Student: The target is the iron complex transport system ATP-binding protein from Nosocomiicoccus: MELFIKELSVHYTNFDLDVHNLSFQKGINMIIGGNGSGKSTLLNGIIGYEFKHRNVLFNNEQLVLNKDVTYLPQNLNRPDMTIKDFTELTSGQNSDDLLKQFDLYHLKNLSCLNVSGGEFKRAAFVQAILENKPILILDEIEQGLDIKYKKEMFQYIKELSKERVVILNVHDLSLVLSYADKIFGMKKGKVNMTTLPNDITADDLSDVFNVPIEITTYNGKRLIVL

The starting binder is a nanobody, numbered sequentially along its chain: QVQLVETGGGLVQTGGSLRLSCKASGRTDNIRGMGWFRQAPGKERDFVAKIEWFIYQMTYADSVKGRFTISRDNASNMVYLLMNNLKPEDTAVYYCAAIVLRVSEDGPYKYKDYWGQGTQVTVSS

Here is the predicted structure of the unmutated complex.
């Protein structure tokens, strides 16, 4: 199971994206990079139909967005419908068990307009889970969540990644070494680094973000120190 | 190339209801969503409502909230606009539009301008 970028390029006045022969396999594929590195442009290019130089394959066939991909953007508008109806809308599947798991069941009959931003973001994640598509693309979904829900969300993403291609970026770099199966570093519209969590070095991180970053070991686990 | 065809317009009295339909055909596999706009004579096109495919996001203009409902048939490329409690101010040509993703440098998604030919809605006093 593989999402393969044969070609994805665009040329703007102040920015170029140029990505060729990039593979995302089953598991958690994490994209890292500083602001302006092209992370969002890469994700948008995967899901962009009108991207002029775009050739993206899923299992060696042309990617079909509406069939193959669930995309959860960073910013969401709230519909005027109940949490339960919203979470079930795109799949038609019962959401009760997931609503319990993400501490939303007591809110199931409230309008999405009447819950907190964190509660709505968890509801959007429940909808995305229930779509049950082979590719899951997540754009900084952890931002603004309490650490409890951030941890629960990423533990669930890890379980999903056993059977799905998960592509995501994160605002919180502490998640990279804890959850990534593969790491893709971006600078200036190119993927300059592809590596594993156990192989990534402090120099790799410092180069990608253009600021000193350290990695230390505590109780056998590697930790990013900023 | 995406082709959009609107149906369901007509003449209705104040307080009445109409249901507009829009069917997308052609290269529809990468449409992100569809929306409705309206244009009264001598005025610019005004946004009415849109529905997005990813995370099923719906947005309404303030002037139609609570009266108009946009919906989608999950099994097809059909989008509907149910218009209730119609007012003379709602008289316009109603256009269906397709949302197709464009890549922009670190910015939000942009619309591609795929439009239908429009359907006339006339609300009489």
């Amino acid at each position: 199971m593989e999402l393969f970028i044969k070609e994805l390029s665009v040329h703007y006045t102040n920015f170029d994206l140029d990505v060729h022969n990039l593979s995302f396999q089953k598991g958690i594929n994490m994209i890292i990079g500083g602001n302006g590195s092209g992370k969002s442009t890469l994700l948008n290019g995967i899901i962009g139909y009108e991207f002029k130089h775009r050739n993206v394959l899923f299992n060696n066939e042309q990617l079909v967005l509406n069939k193959d991909v669930t995309y959860l953007p960073q910013n969401l508008n709230r519909p005027d419908m109940t949490i339960k109806d919203f979470t079930e809308l795109t799949s038609g599947q019962n959401s009760d068990d997931l609503l319990k798991q993400f501490d939303l069941y007591h809110l199931k009959n409230l309008s999405c307009l009447n819950v907190s931003g964190g509660e709505f973001k968890r509801a959007a994640f429940v909808q995305a889970i229930l779509e049950n598509k082979p590719i899951l693309i997540l754009d900084e979904i952890e931002q603004g969540l309490d650490i409890k829900y951030k941890k629960e969300m990423f533990q669930y993403i890890k379980e999903l990644s056993k059977e799905r291609v998960v592509i995501l970026n994160v605002h919180d770099l502490s998640l990279v070494l804890s959850y990534a199966d593969k790491i893709f570093g971006m600078k200036k519209g190119k993927v300059n680094m592809t590596t594993l969590p156990n192989d990534i070095t402090a120099d790799d991180l410092s180069d990608v973000f253009n600021v000193p970053i350290e990695i230390t070991t505590y109780n056998g686990k590697r930790l990013i120190v900023l | 190339q995406v082709q959009l065809v609107e149906t369901g317009g007509g003449l209705v009295q104040t307080g009445g209801s109409l249901r507009l339909s829009c069917k997308a055909s052609g290269r529809t596999d990468n449409i992100r969503g569809m929306g409705w706009f309206r244009q009264a004579p001598g005025k610019e096109r005004d946004f009415v409502a849109k529905i997005e495919w990813f995370i099923y996001q719906m947005t309404y203009a303030d002037s139609v909230k609570g009266r108009f409902t946009i919906s989608r048939d999950n099994a097809s490329n059909m989008v509907y606009l149910l218009m209730n409690n119609l007012k003379p101010e709602d008289t316009a040509v109603y256009y269906c539009a397709a949302i197709v993703l464009r890549v922009s440098e670190d910015g939000p998604y942009k619309y591609k301008d795929y439009w239908g030919q429009g359907t006339q809605v006339t609300v009489s006093s």

Tutor: Every structure and outcome here is a computational prediction, not a laboratory measurement.

Student: Does I55L/L101I/G107N, in the binder's CDR2 and CDR3, weaken or strengthen binding?

Tutor: Neither; predicted binding is steady. Two changes swap similar hydrophobic side chains, and the third gives a glycine an amide side chain. Neither design is placed reliably enough to read contacts. The start remains the reference, our best design so far.

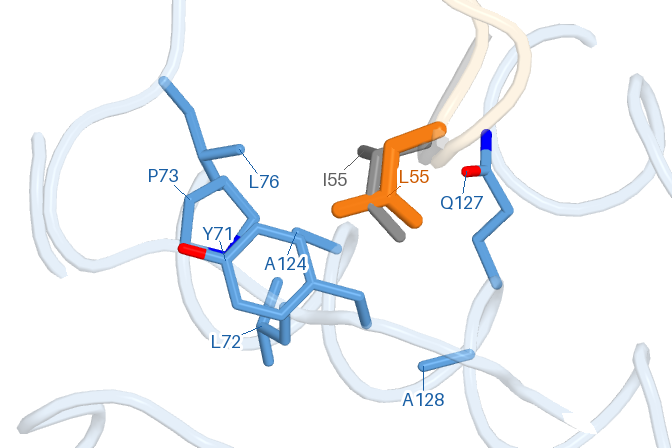
I55L near target Y71, L72 and A128, with the old side chain gray, the new one orange and target residues blue. Only one of the repeated predictions is pictured each time, with dashes for its possible hydrogen bonds; the text follows the consensus of the predictions, so the two can differ.

Student: After Q57E/V103I/S104R/D106V, in the same loops, does the binder attach better?

Tutor: No, it is predicted to attach less well. The variant rearranges the loops' charges, but its position on the target is uncertain, so contacts cannot explain the decline.

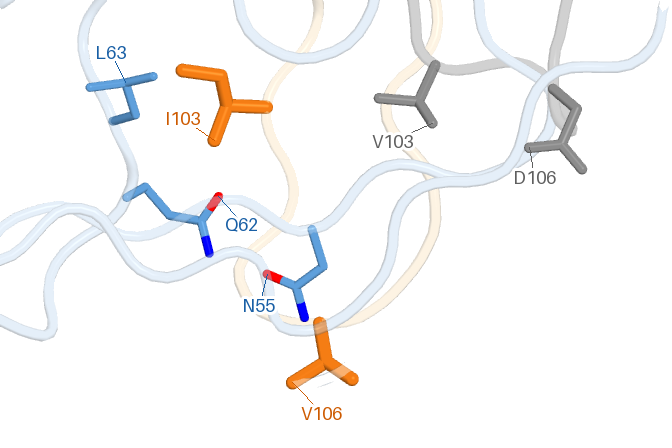
V103I and D106V near target N55, Q62 and L63, with the old binder overlaid on the new pose.

Student: Does F54P, in CDR2, tend to improve or spoil binding?

Tutor: It tends to spoil it, by prediction. Proline removes an aromatic ring and constrains the backbone. Either could matter, though there is still no dependable pose to consult.

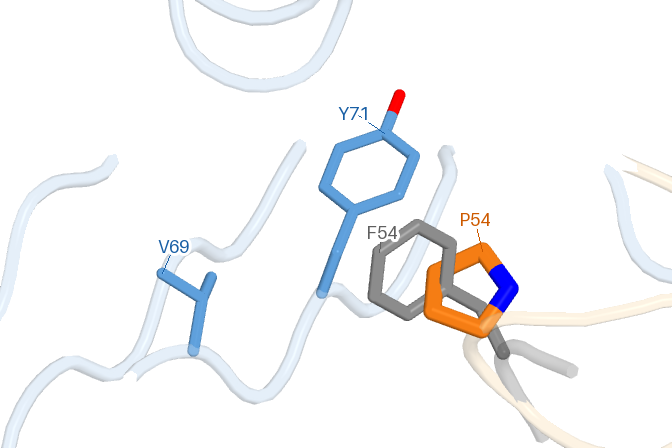
F54P beside target V69 and Y71.

Student: Where does Y109K, in CDR3, belong: stronger binder, weaker binder or no change?

Tutor: Weaker binder, as modelled. An aromatic ring gives way to a flexible, positive side chain, but with neither design convincingly docked, the cause stays open.

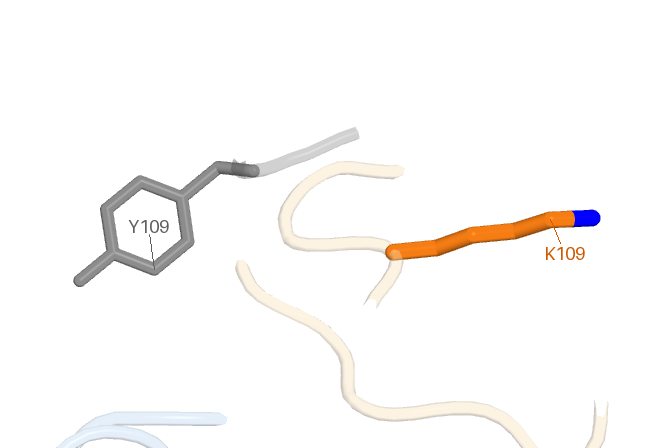
Y109K with the old binder overlaid on the new pose and no target residue close enough to draw.

Student: How would you characterise N30G/V100I/V103A, in CDR1 and CDR3?

Tutor: Neutral: computed binding is about the same. Two side chains shrink and one grows slightly, and the binder's placement remains unresolved. The start is still the reference.

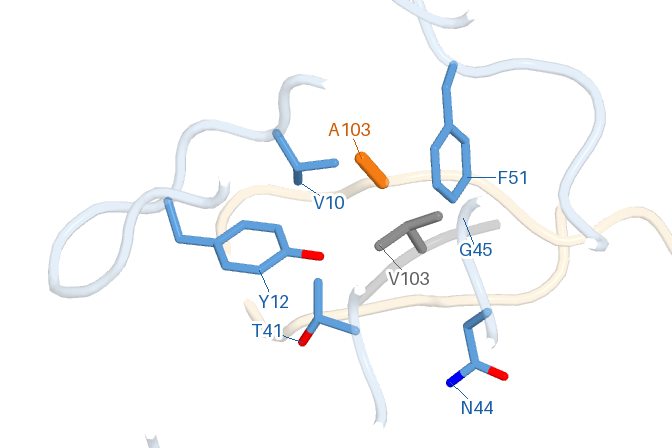
V103A with target Y12, T41, N44 and F51.

Student: Does I55L/P108Y/Y111R, in CDR2 and CDR3, weaken or strengthen binding?

Tutor: It strengthens predicted binding, and a credible pose appears. Binder L55 rests against target Y71. Binder Y108 lies against target E7, H53 and N55 and hydrogen-bonds to E7, which proline's side chain could not do. Binder R111 just grazes target F51. No change is isolated, so none gets sole credit; all three enter the new reference.

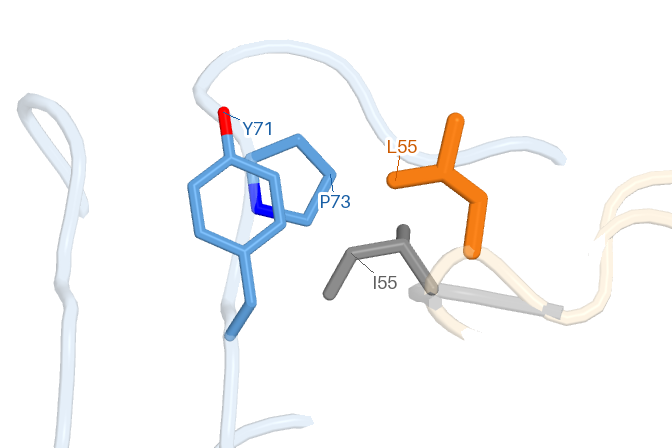
I55L near target Y71 and P73, with the old binder overlaid on the new pose.

Student: With N30M in CDR1, does the binder attach better than that reference?

Tutor: No, it is predicted to attach far less well. Binder N30 hydrogen-bonds to the backbone of target L65, and with methionine the binder no longer has a reliable placement. The small amide probably provides an anchor that a hydrophobic side chain cannot. N30G appears in an earlier neutral variant, but there is no settled pose to lose in that comparison.

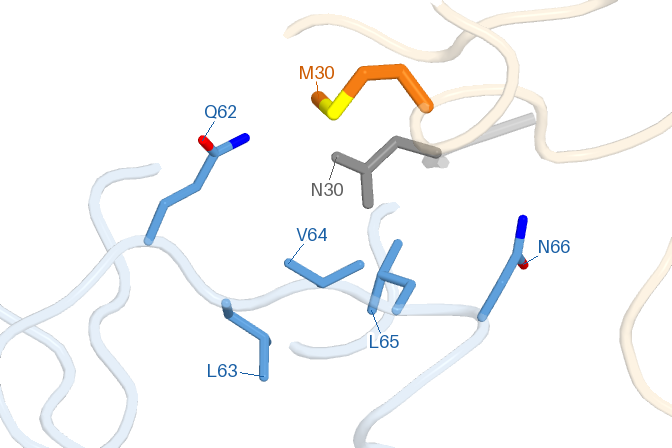
N30M near target V64, L65 and N66, with the variant overlaid on the earlier design's pose.

Student: Does W53I, in CDR2, tend to improve or spoil binding?

Tutor: It tends to improve modelled binding. The tryptophan only brushes target N66, whereas isoleucine sits against both L65 and N66, in a target helix. Binder L55 also gains contact with target A128. A smaller aliphatic side chain may let the loop seat more closely. This variant becomes the reference.

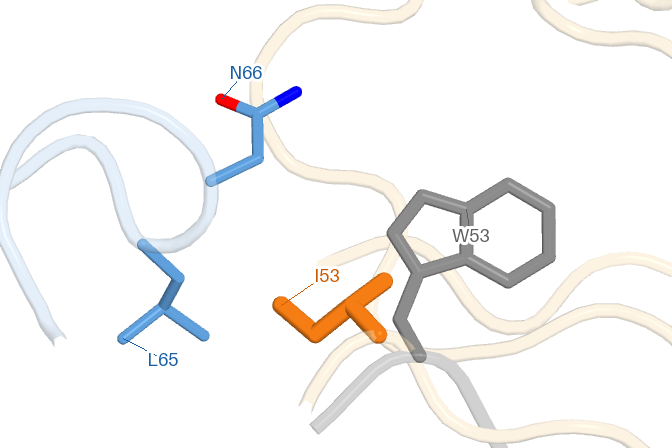
W53I beside target L65 and N66.

Student: Is F54L/Y56F/Q57S/G107T, mostly in CDR2, a stronger binder, a weaker one or no different?

Tutor: A far weaker binder, by prediction, with no trustworthy pose. In the reference, binder F54 nestles among target I47, L65, V69 and Y71, and binder Y56 meets target M81 and L89. Binder Q57 lies along target L76 and N77, hydrogen-bonding to the latter's backbone, while binder G107 skims target R54 and N55. Trimming the CDR2 side chains may weaken their grip, or threonine may crowd CDR3; the effects cannot be separated.

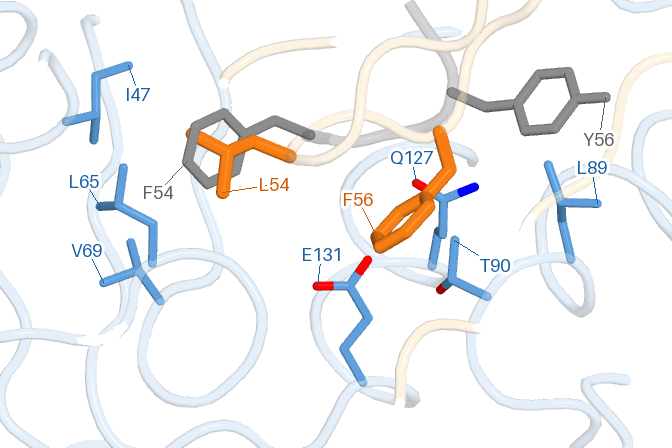
Y56F and F54L with target I47, L65, V69, L89 and T90.

Student: What is the effect of E52K, in CDR2?

Tutor: Strongly unfavourable: predicted binding suffers. Lysine actually makes fuller contact with target Y49 than glutamate does, but binder Y109 loses target V56. Reversing the charge may unsettle the wider interface, though the contacts hardly explain so large a drop.

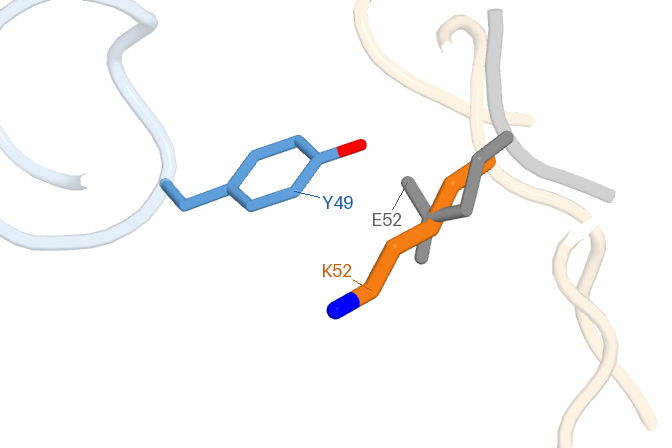
E52K beside target Y49.

Student: Does R111W, in CDR3, weaken or strengthen binding?

Tutor: It greatly weakens computed binding. Arginine lightly touches target F51; tryptophan finds no lasting partner, and the binder shifts. Binder L101 moves from target F51 to Y49, and binder Y114 gains a hydrogen bond to target E50, but binder Y56 and V103 lose target M81 and Q62 respectively. The bulky ring seems not to fit the reference arrangement, so R111 stays.

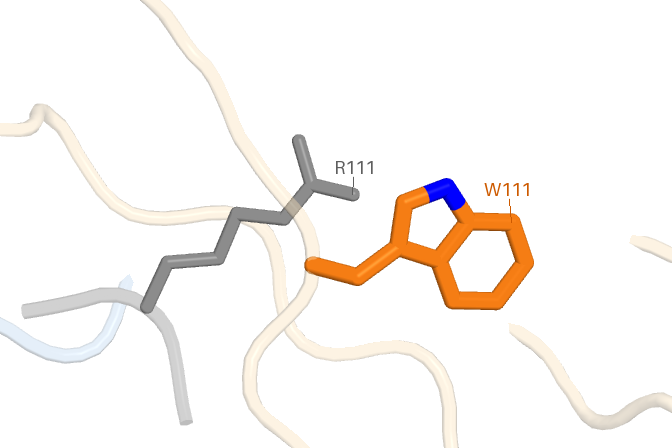
R111W with the old binder overlaid on the new pose and no target residue near enough to show.

Student: After R32L/I53L/R102E/Y109D, across all three CDRs, does the binder attach better?

Tutor: Yes, it is predicted to attach far better, and this becomes the reference. Binder D109 keeps the tyrosine's contacts with target F51 and R54, including a backbone-to-backbone hydrogen bond with R54. It gives up target V56, Q62 and L63 but forms a salt bridge with R54. Binder L53 still meets target L65 and N66. Binder position 32 trades target Y49 for glancing contact with I47, G48 and L65, and position 102 has no stable contact either way.

Elsewhere, binder Y56 exchanges target M81 for T90, binder T59 hydrogen-bonds to target N77, and binder R111 settles onto target F51. Binder M58 and Y108 stop resting against target P79 and E7 respectively. The salt bridge plausibly contributes, but the gain belongs to all four changes together.

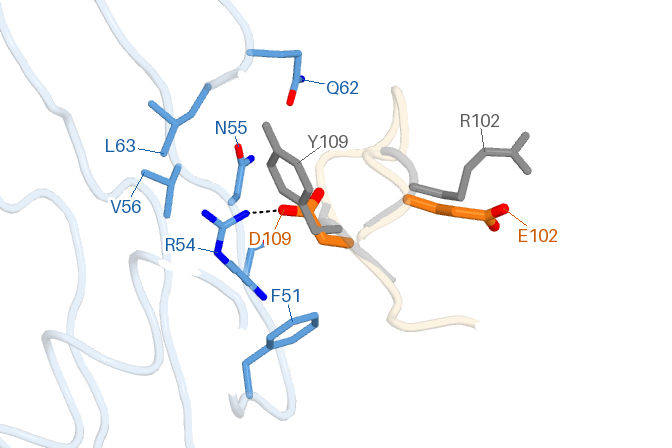
Y109D and R102E, with target F51, R54, V56 and Q62.

Student: Does D29N/F54Q/L101I, one change in each CDR, tend to improve or spoil binding?

Tutor: It is expected to spoil it badly. Binder F54 fills a patch of target I47, Y49, L65, V69 and Y71; glutamine leaves this for a hydrogen bond to target N66. Binder position 101 keeps target G48 and F51 but loses L65, and binder L53 loses target L65 and N66. Binder N29 adds contact with target V64 and a backbone hydrogen bond with N66. The new polar bonds probably cannot repay the lost hydrophobic burial, though no single change is isolated.

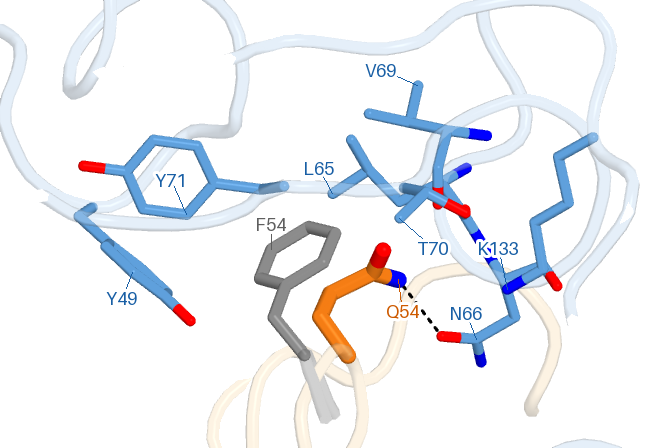
F54Q among target Y49, L65, N66, V69 and Y71.

Student: Which bin fits R111K, in CDR3: stronger, weaker or no change?

Tutor: No change to speak of in the prediction. Like arginine, lysine lies against target Y49 and F51 and hydrogen-bonds to the Y49 backbone. Either long, positive side chain appears to serve. The reference keeps R111.

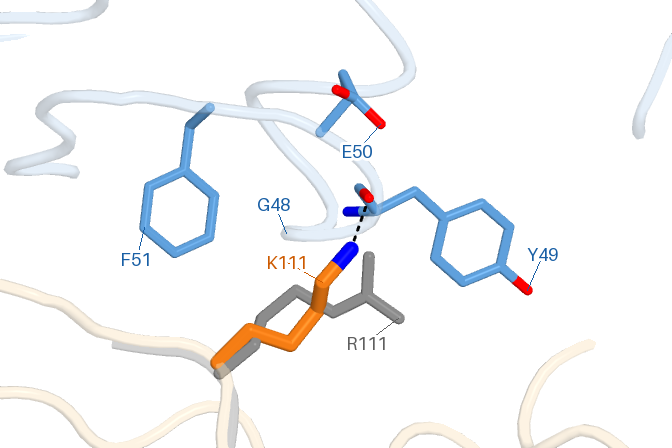
R111K beside target G48, Y49, E50 and F51.

Student: How would you characterise L55D, in CDR2?

Tutor: Very unfavourable: modelled binding suffers. Leucine tucks against target L72, Q127 and A128, whereas aspartate meets P73 instead. Binder E52, L53 and Q57 lose contacts with target Y49, L65 and L76 respectively, although CDR1 gains hydrogen bonds to target N66. A charge is likely costly to bury where leucine sits, and may disturb the whole loop.

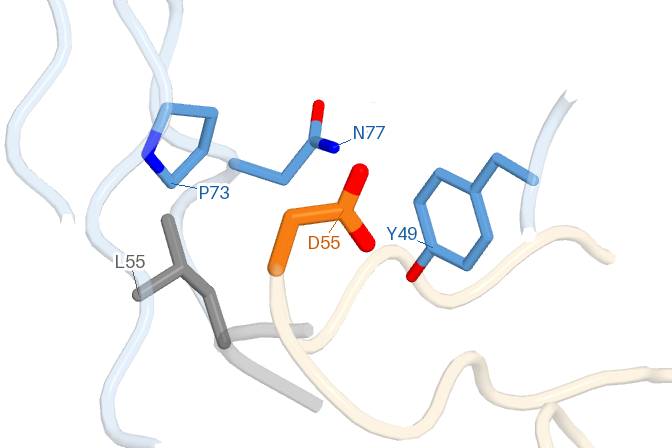
L55D with target Y49, P73 and N77, the old binder overlaid on the new pose.

Student: Does F54Y/Q57W/K110N/R111K, in CDR2 and CDR3, weaken or strengthen binding?

Tutor: It sharply weakens predicted binding. Binder Y54 keeps most of phenylalanine's partners and hydrogen-bonds to the backbone of target L65, but loses V69. Binder W57 spreads over target N75, L76 and N77 without glutamine's hydrogen bond. Binder L53 loses target L65 and N66, and binder L55 loses target L72. Positions 110 and 111 keep their contacts, and R111K alone is neutral, so I suspect the larger CDR2 side chains, without being able to choose between them.

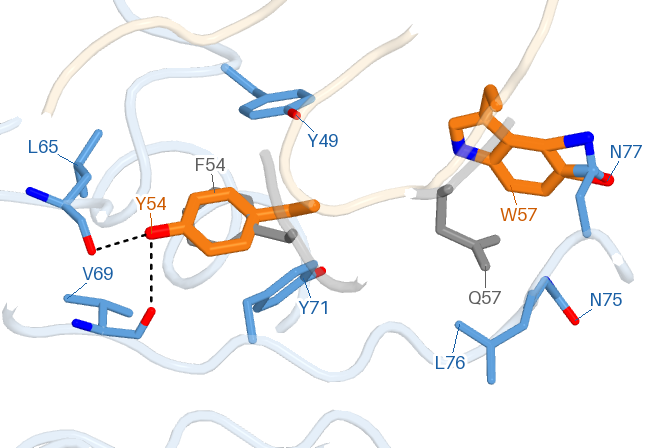
F54Y and Q57W with target L65, V69, Y71, L76 and N77.

Student: Which design is best overall?

Tutor: The one carrying R32L/W53L/I55L/R102E/P108Y/Y109D/Y111R, which has a confidently modelled interface and is predicted to bind far better than the start: QVQLVETGGGLVQTGGSLRLSCKASGRTDNILGMGWFRQAPGKERDFVAKIELFLYQMTYADSVKGRFTISRDNASNMVYLLMNNLKPEDTAVYYCAAIVLEVSEDGYDKRKDYWGQGTQVTVSS

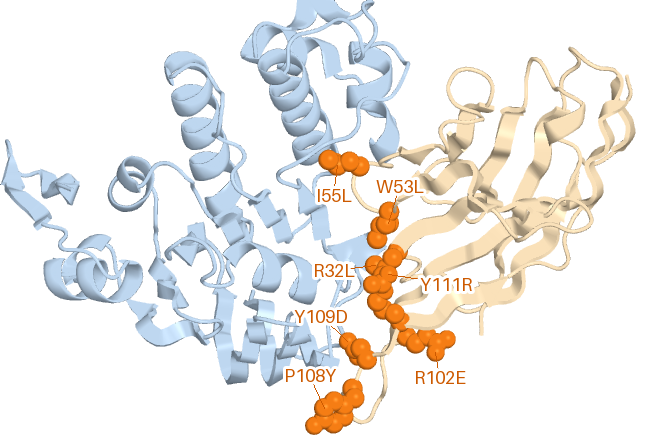
The final complex, with the target pale blue, the binder pale orange and side chains that differ from the start as orange spheres.

Student: What does this target want from a binder?

Tutor: The predictions favour a hydrophobic stretch in CDR2. That means an aliphatic residue at 53 against target L65 and N66, phenylalanine at 54 among target I47, Y49, L65, V69 and Y71, and leucine at 55 against target L72, Q127 and A128. Binder Y56 extends the contact to target L89 and T90.

Polar anchors flank this core: binder N30 bonds to the backbone of target L65, and binder Q57 and T59 to target N77. In CDR3, the predictions favour arginine or lysine at 111 along target Y49 and F51. Binder Y108 against target H53 and binder D109 paired with target R54 also fit, though both are supported only in combination with other changes.

The changes to avoid in the binder are lysine at 52, aspartate at 55, methionine at 30 and tryptophan at 53 or 111. Every variant replacing F54 or Q57 also fares worse, mostly alongside other changes, so the predictions favour keeping both.